Scientist: The target is bacterial NADH-quinone oxidoreductase subunit C, with this sequence: MAEEIAAGILKDKFPDSILAVSYFRGEETILVKREDIAEVCLFLRDHPELQFNYLTEVCGVDFPEREERFEVVYHLYSLKTYKRLRLKVRTEEEKPVPSVTSVWPTANWHEREVYDMFGVRFSGHPDLRRILMPEDFEKHPLRKDFPLFEESDL

The starting minibinder is: MTDKFYLRYKMYYYSKNPKRRSIGRFLAKYHVRKLMKEGLSKKEAREKVKQRMKDAAESSEFYR

Modelled complex:
Amino acid sequence: MAEEIAAGILKDKFPDSILAVSYFRGEETILVKREDIAEVCLFLRDHPELQFNYLTEVCGVDFPEREERFEVVYHLYSLKTYKRLRLKVRTEEEKPVPSVTSVWPTANWHEREVYDMFGVRFSGHPDLRRILMPEDFEKHPLRKDFPLFEESDL
Amino acid sequence: MTDKFYLRYKMYYYSKNPKRRSIGRFLAKYHVRKLMKEGLSKKEAREKVKQRMKDAAESSEFYR
Repeated sequence: MAEEIAAGILKDKFPDSILAVSYFRGEETILVKREDIAEVCLFLRDHPELQFNYLTEVCGVDFPEREERFEVVYHLYSLKTYKRLRLKVRTEEEKPVPSVTSVWPTANWHEREVYDMFGVRFSGHPDLRRILMPEDFEKHPLRKDFPLFEESDL
Repeated sequence: MTDKFYLRYKMYYYSKNPKRRSIGRFLAKYHVRKLMKEGLSKKEAREKVKQRMKDAAESSEFYR
């Protein structure tokens, strides 16, 4: 049986921001309204019973058939409670996601990687630019429509 | 930020996902070329990139 981690508390505090809750392999995943992600994250970090004070990973996913093509997945951990939580937002190229760098400084490089690989923009990020691909690389190589690099590409 | 950079592209380089692995291999070749422009032979450059990936993985796994 999956354990409820934060869903009830979040639905109570943010009734219009929690779009879906799911459980996979015992992990709680919460789909959050894009515009509210930074506020929800701040609440999760600071709430005395939750204290999600560690951002483990930020991932991008590309669903080319969706109107909101991109999904950003946040992997949270609490060093106090030892609980894990996933948050998701959906977006598209022209709709920035609010940056969570004000919540966890380590989000700086995580968001740069998602931008680099997928082209998702983060409003409020202090220095949003590529981090892995060369500065003049013009494409986003984890998009589904980007082909594999060939041996001759170098 | 050099250690985090090498950690991330090492994760791509050894990924089981073919697309991520393709990116990692592109990045490794790109950095070999940069080292060769600094004066290393191709062999020296390849060994240095491999060593940097190895060193970054060892230090980061301790702090993860």

Every structure and binding outcome here comes from prediction, and none from measurement.

If you tried Lys29 to Tyr in the binder, what outcome would you anticipate?

Colleague: Essentially no change in predicted binding. Lys29, on the binder's second helix, forms a salt bridge with target Glu151 and rests against Leu154. Tyrosine gives up the salt bridge but stays against Leu154 and hydrogen-bonds to its backbone, apparently an even trade. The starting design remains the running best.

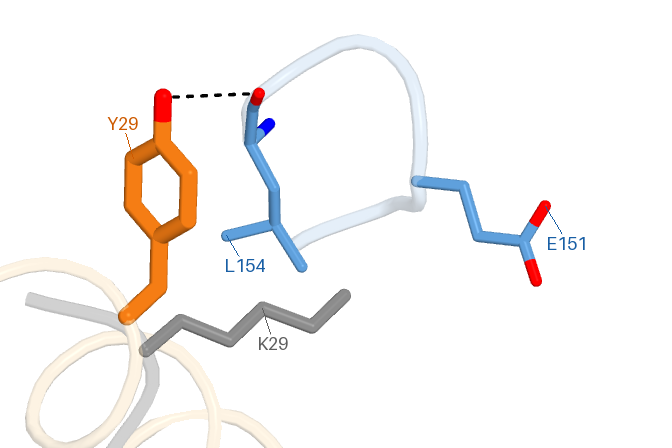
Lys29 to Tyr, with the old side chain gray, the new one orange, and target Glu151 and Leu154 blue. Dashes in these pictures mark polar contacts in a single prediction; the discussion ignores those that don't recur across predictions.

Scientist: Does pairing Arg8 to Gln with Phe26 to Arg help or hurt?

Colleague: It hurts predicted binding badly. Arg8, on the binder's first helix, forms salt bridges with target Glu57 and Glu113, while Phe26, on the second, nestles among target Met133, Pro134, Phe149 and Leu154. The variant cannot be placed reliably and is dropped. Removing a paired charge and putting a charge into a nonpolar patch could both be costly, but their effects cannot be separated.

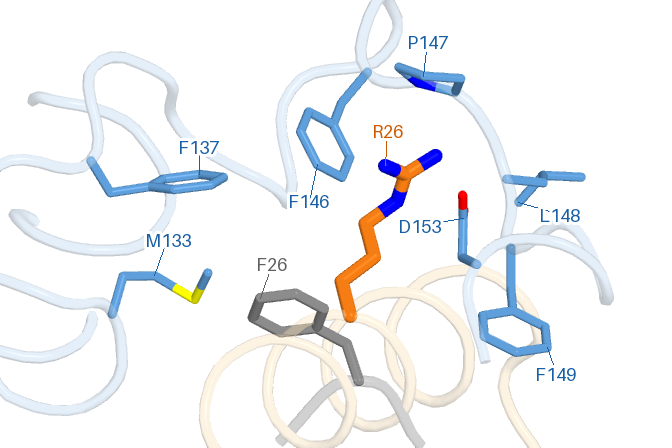
Phe26 to Arg, with target residues including Met133, Phe137 and Phe149.

Scientist: Is the variant with Lys4 to Tyr and Phe5 to Lys expected to bind more poorly than the running best, or not?

Colleague: No, it is predicted to bind more strongly. On the binder's first helix, Lys4 touches only target Trp109, whereas Tyr4 also lies against His110 and Ile131 and hydrogen-bonds to His110 and Glu113. Binder Lys5 keeps phenylalanine's contacts with target Ile131 and Leu132, and binder Arg8 and Tyr9 gain packing against target Glu113 and Leu132, respectively. Tyrosine's ring and hydroxyl seem to suit this mixed surface, though the credit belongs to the pair. Both substitutions enter the running best.

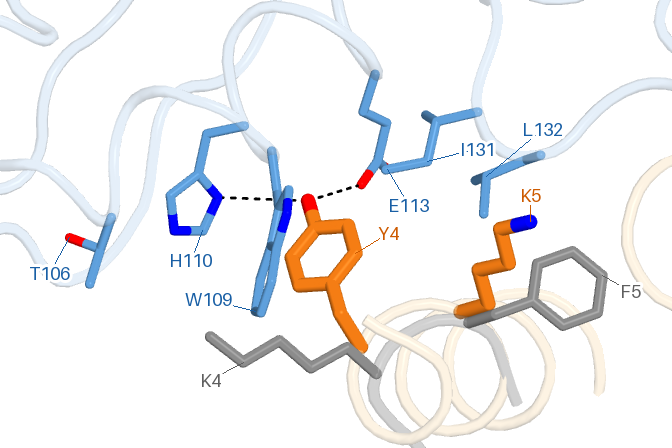
Lys4 to Tyr and Phe5 to Lys, with target Trp109, His110, Glu113, Ile131 and Leu132.

Scientist: Would the binder bind better or worse after Ile23 to Val with Arg33 to Lys?

Colleague: Neither, the prediction is similar. Both sit on the second helix. Valine keeps isoleucine's contacts with target Pro141 and Leu142 but loses Met117 and Phe149. Lysine still touches target Leu154, without arginine's hydrogen bond to its backbone. These losses seem tolerable, but neither substitution is kept.

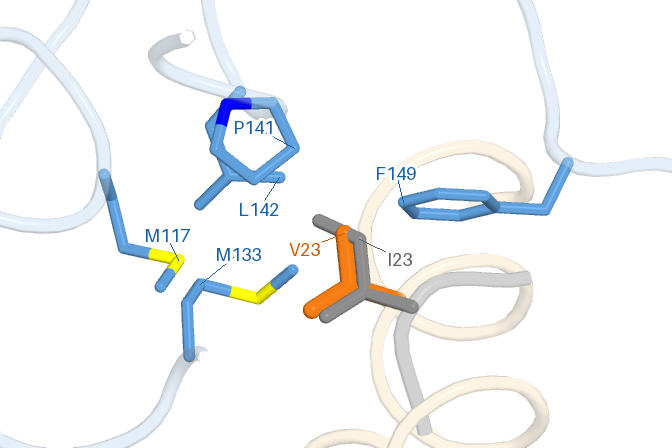
Ile23 to Val, with target Met117, Pro141, Leu142 and Phe149.

Scientist: Can Lys29 to Leu with Arg33 to Lys be regarded as beneficial?

Colleague: No, it is predicted to be inconsequential. Binder Leu29 stays against target Leu154 but cannot form the salt bridge to Glu151, and binder Lys33 only grazes Leu154. The polar links to this end of the target appear dispensable here, and the running best stands.

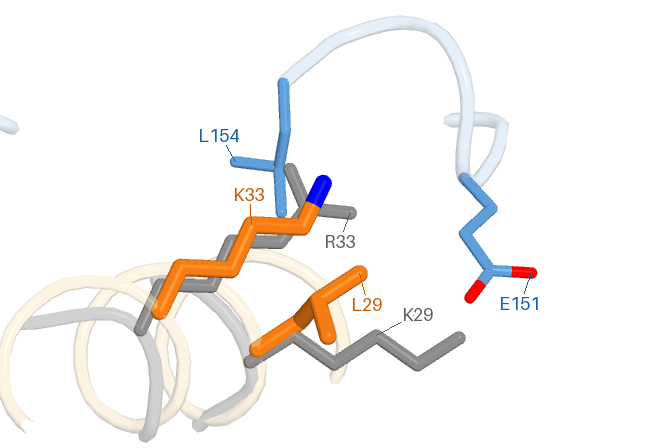
Lys29 to Leu and Arg33 to Lys, with target Glu151 and Leu154.

Scientist: What would you anticipate from Pro18 to Glu with Ile23 to Val?

Colleague: A large decline in predicted binding. Pro18, at the start of the binder's second helix, brushes target Leu148, while glutamate finds no lasting contact. Valine again loses target Met117 and Phe149. The whole binder shifts: its Asp3 gains salt bridges with target Arg112 and Arg129, but its Tyr4 loses Trp109, Ile131 and the hydrogen bond to Glu113. Valine is tolerated in the earlier pairing, so it is unlikely to be the sole cause. The variant is dropped.

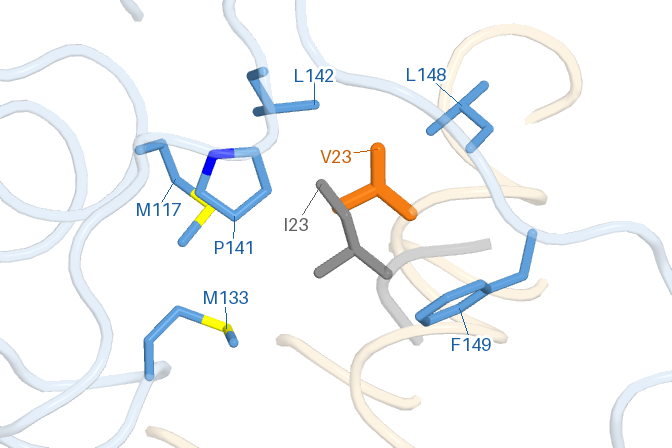
Ile23 to Val, with target Met117, Pro141, Leu142, Leu148 and Phe149.

Scientist: Does Arg33 to Lys with Lys48 to Leu help or hurt?

Colleague: Neither, according to the prediction. Binder position 33 loses its hold on target Leu154, and position 48, on the third helix, has no stable contact with either side chain. This suggests that Arg33 contributes little. The running best is unchanged.

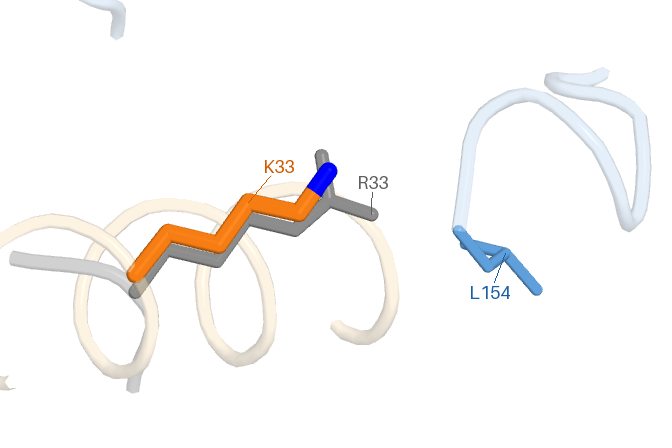
Arg33 to Lys, with target Leu154.

Scientist: Would Pro18 to Glu with Arg33 to Lys bind more poorly than the running best, or more strongly?

Colleague: Predicted binding is comparable. Here glutamate settles against target Leu148, which proline only skims, and lysine preserves arginine's packing and backbone hydrogen bond at target Leu154. The binder can therefore accommodate Glu18 in some settings, though neither substitution is carried forward.

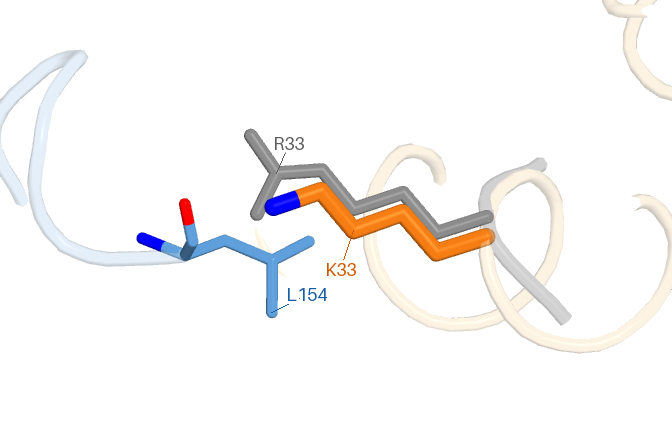
Arg33 to Lys, shown beside target Leu154.

Scientist: Would the binder bind better or worse after His31 to Gln?

Colleague: Better, in the prediction. Neither side chain at this second-helix position makes sustained contact with the target, so the contacts do not explain the gain. An effect on the binder's own fold is possible, but that is conjecture. Gln31 joins Tyr4 and Lys5 in the running best.

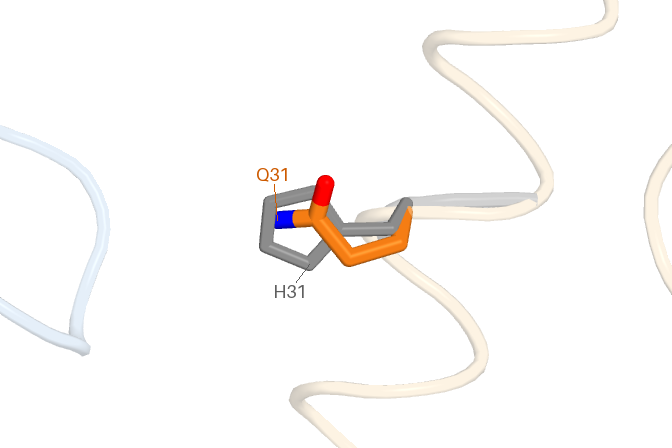
His31 to Gln, with no target residue close enough to be drawn.

Scientist: Can Tyr12 to His be regarded as beneficial for engaging the target?

Colleague: No, it is predicted to be highly detrimental. Tyr12, on the binder's first helix, hydrogen-bonds to target Glu113 and fits against Met117, Leu132 and Leu142. With histidine, no dependable binding arrangement emerges. Being shorter and more polar, it probably cannot both reach the glutamate and fill the nonpolar space. Tyr12 stays.

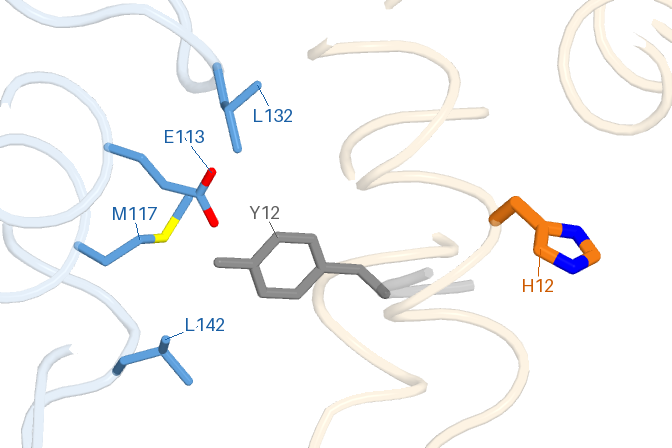
Tyr12 to His, laid onto the earlier design's pose, with target Glu113, Met117, Leu132 and Leu142.

Scientist: If you tried Ile23 to Val alone, what would you anticipate?

Colleague: Essentially no change in computed binding. Valine retains target Met117, Pro141 and Leu142, losing only Phe149, and binder Lys19 gains packing against target Lys144. A slightly smaller branched side chain seems adequate for this nonpolar patch, but the running best keeps isoleucine.

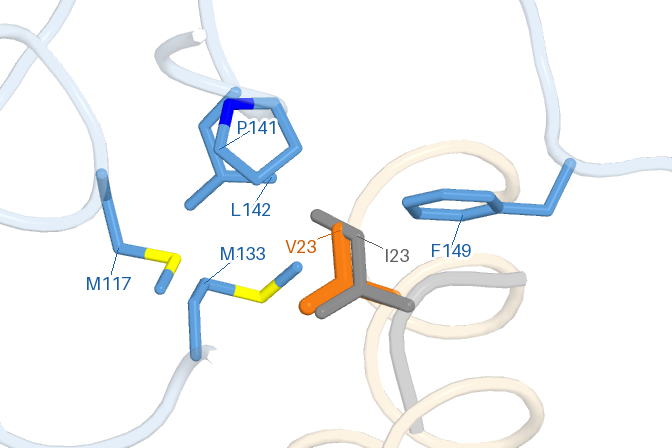
Ile23 to Val, with target Met117, Met133, Pro141, Leu142 and Phe149.

Scientist: Does Asn17 to Asp help or hurt?

Colleague: Neither is predicted. The position lies in the loop between the binder's first two helices and has no persistent target contact before or after. The added negative charge seems to have nothing to act on across the interface, and it is not kept.

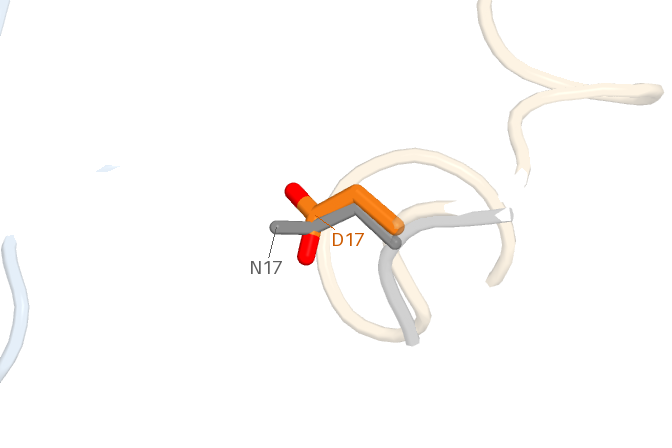
Asn17 to Asp, with no target residue near enough to show.

Scientist: With Pro18 to Glu alone, is binding poorer than for the running best, or not?

Colleague: No, modelled binding is comparable. Glutamate makes fuller contact with target Leu148 than proline does, while binder Tyr4 loses its hydrogen bond to target His110. These changes may be minor or may offset each other. Proline stays.

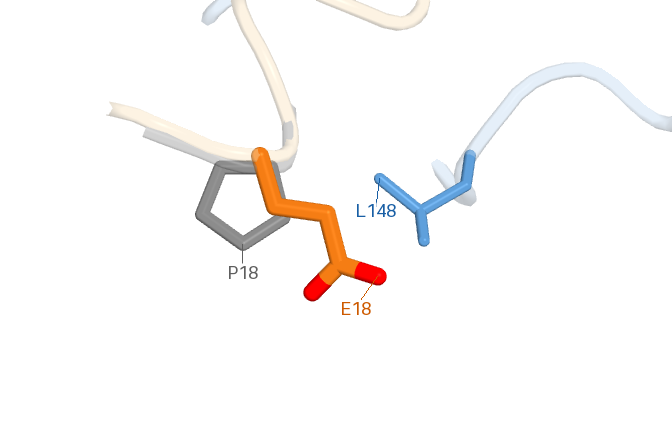
Pro18 to Glu, with target Leu148.

Scientist: Would binding be better or worse after Lys42 to Arg?

Colleague: Neither, it is expected to be similar. This exchanges one positive side chain for another on the binder's third helix, where neither holds on to the target. The running best stands.

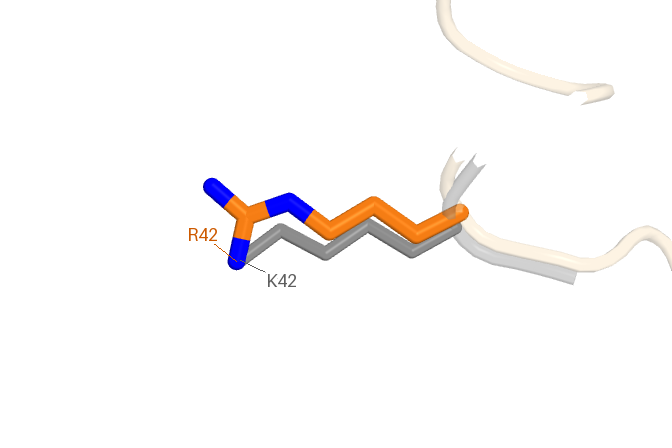
Lys42 to Arg, with no target residue within drawing range.

Scientist: Can Pro18 to Glu with Lys29 to Leu be considered beneficial?

Colleague: No, it is severely detrimental to predicted binding. In the running best, binder Pro18 lightly touches target Leu148, and binder Lys29 lies against target Leu154 and hydrogen-bonds to the backbone of Glu151. Leucine's side chain cannot make that bond, but the variant has no trustworthy placement from which to read new contacts. Each substitution is tolerated elsewhere, so the combination may be at fault. It is dropped.

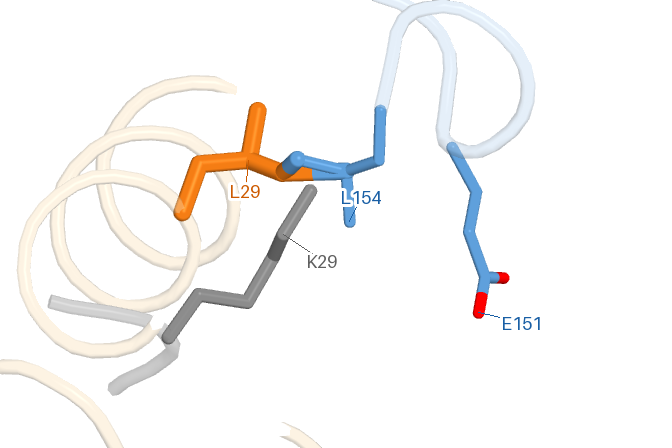
Lys29 to Leu, with target Glu151 and Leu154.

Scientist: What outcome would you anticipate for Tyr9 to Met?

Colleague: Essentially no change in predicted binding. Tyr9, on the binder's first helix, leans on target Leu132, and methionine lets that contact go. Binder Lys5, Arg8, Tyr12 and Leu27 also surround Leu132, which may make it expendable. The running best retains tyrosine.

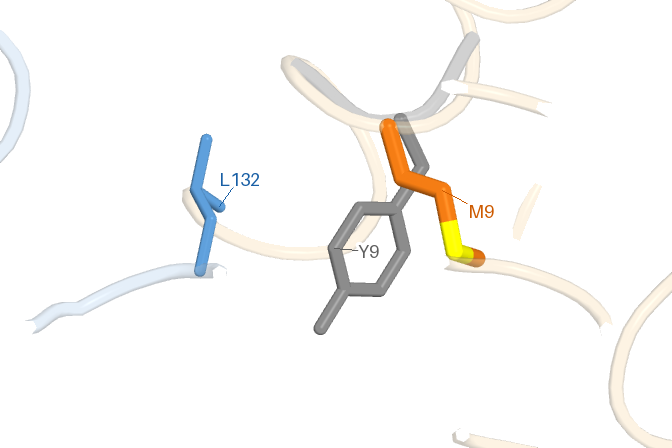
Tyr9 to Met, with target Leu132.

Scientist: Does Ser22 to Lys help or hurt?

Colleague: It hurts predicted binding. Ser22, on the binder's second helix, sits against target Leu148 and hydrogen-bonds to the backbone of Phe149. Lysine touches Phe149 but loses both of serine's interactions. Despite some gains elsewhere, binder Lys19 loses target Leu142, binder Ile23 loses Met117, and binder Lys29 loses its bond to Glu151. The long side chain may fit poorly so close to the target's loop, and it is not kept.

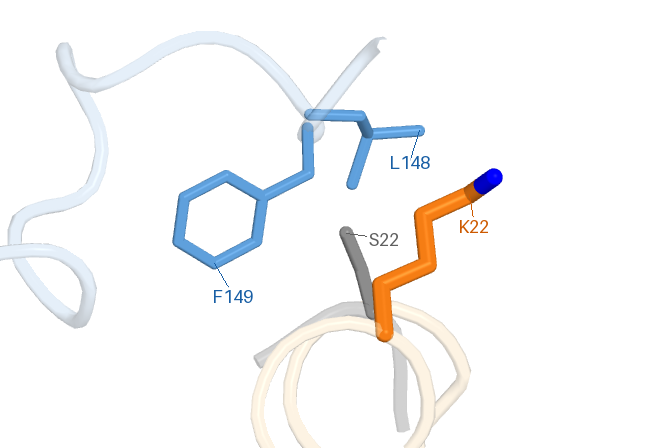
Ser22 to Lys, with target Leu148 and Phe149.

Scientist: Would Ile23 to Val with Lys29 to Leu bind more poorly than the running best, or more strongly?

Colleague: More poorly, by the prediction. Valine loses target Met117, and leucine keeps target Leu154 but gives up the bond to Glu151. The binder shifts, with its Asp3 again pairing with target Arg112 and Arg129, while its Tyr4 loses Trp109 and the hydrogen bonds to His110 and Glu113. Small losses on the second helix may together unsettle the first. The variant is dropped.

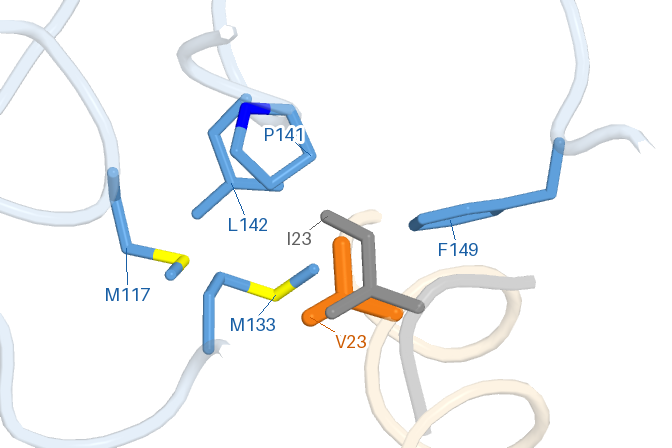
Ile23 to Val, shown among target Met117, Met133, Pro141, Leu142 and Phe149.

Scientist: Would the binder bind better or worse after Ser22 to Leu?

Colleague: Worse, apparently, as modelled. Leucine touches target Leu148 and Leu154 but lacks serine's bond to the Phe149 backbone. Binder Ile23 and Phe26 both lose target Phe149, and Ile23 also loses Met117. Since a charged and a nonpolar replacement both fare worse, serine's small size and hydroxyl probably matter. Serine stays.

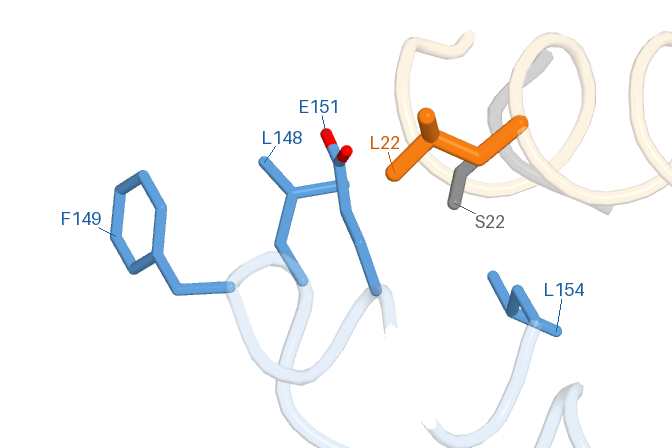
Ser22 to Leu, with target Leu148, Phe149, Glu151 and Leu154.

Scientist: Which design is best overall?

Colleague: The one carrying Lys4 to Tyr, Phe5 to Lys and His31 to Gln. It is predicted to bind far better than the start, with a confidently modelled interface. Its sequence is: MTDYKYLRYKMYYYSKNPKRRSIGRFLAKYQVRKLMKEGLSKKEAREKVKQRMKDAAESSEFYR

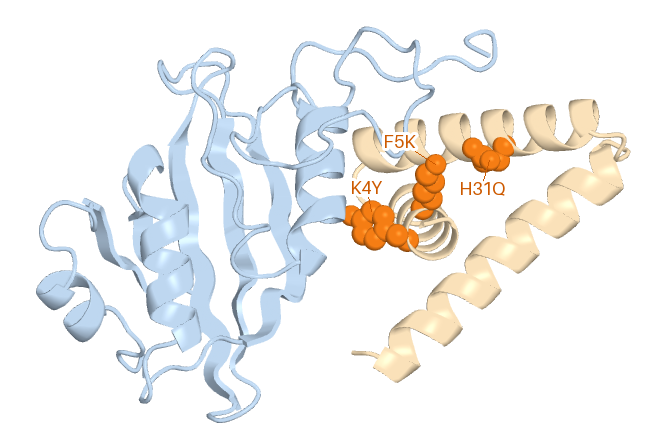
The final complex, with the target pale blue, the binder pale orange, and side chains that differ from the start as orange spheres.

Scientist: What does this target want from a binder?

Colleague: The predictions favor two helices that cover its nonpolar patches while satisfying nearby polar groups. On the binder's first helix, the clearest case is Tyr12, with its ring against target Met117, Leu132 and Leu142 and a hydrogen bond to Glu113. Binder Arg8 supplies a positive charge for target Glu57 and Glu113, though it is never changed alone. Binder Tyr4 and Lys5 are favored together, spanning target Trp109, His110, Ile131 and Leu132.

On the second helix, the predictions favor a small hydrogen-bonding residue at 22, a branched nonpolar one at 23 and probably an aromatic one at 26, all facing the target's long loop around Phe149. Binder Lys19 bonds to that loop's backbone and binder Leu27 covers target Leu132 and Met133, though neither is varied. Glutamine is preferred to histidine at 31, for reasons the contacts leave open.

Binder positions 9, 17, 33, 42 and 48 tolerate the substitutions tried. The predictions disfavor histidine at 12, bulky residues at 22, and removing the charge at 8 while adding one at 26. They also disfavor combining any two of Glu18, Val23 and Leu29 in the binder, even though each looks harmless in another setting.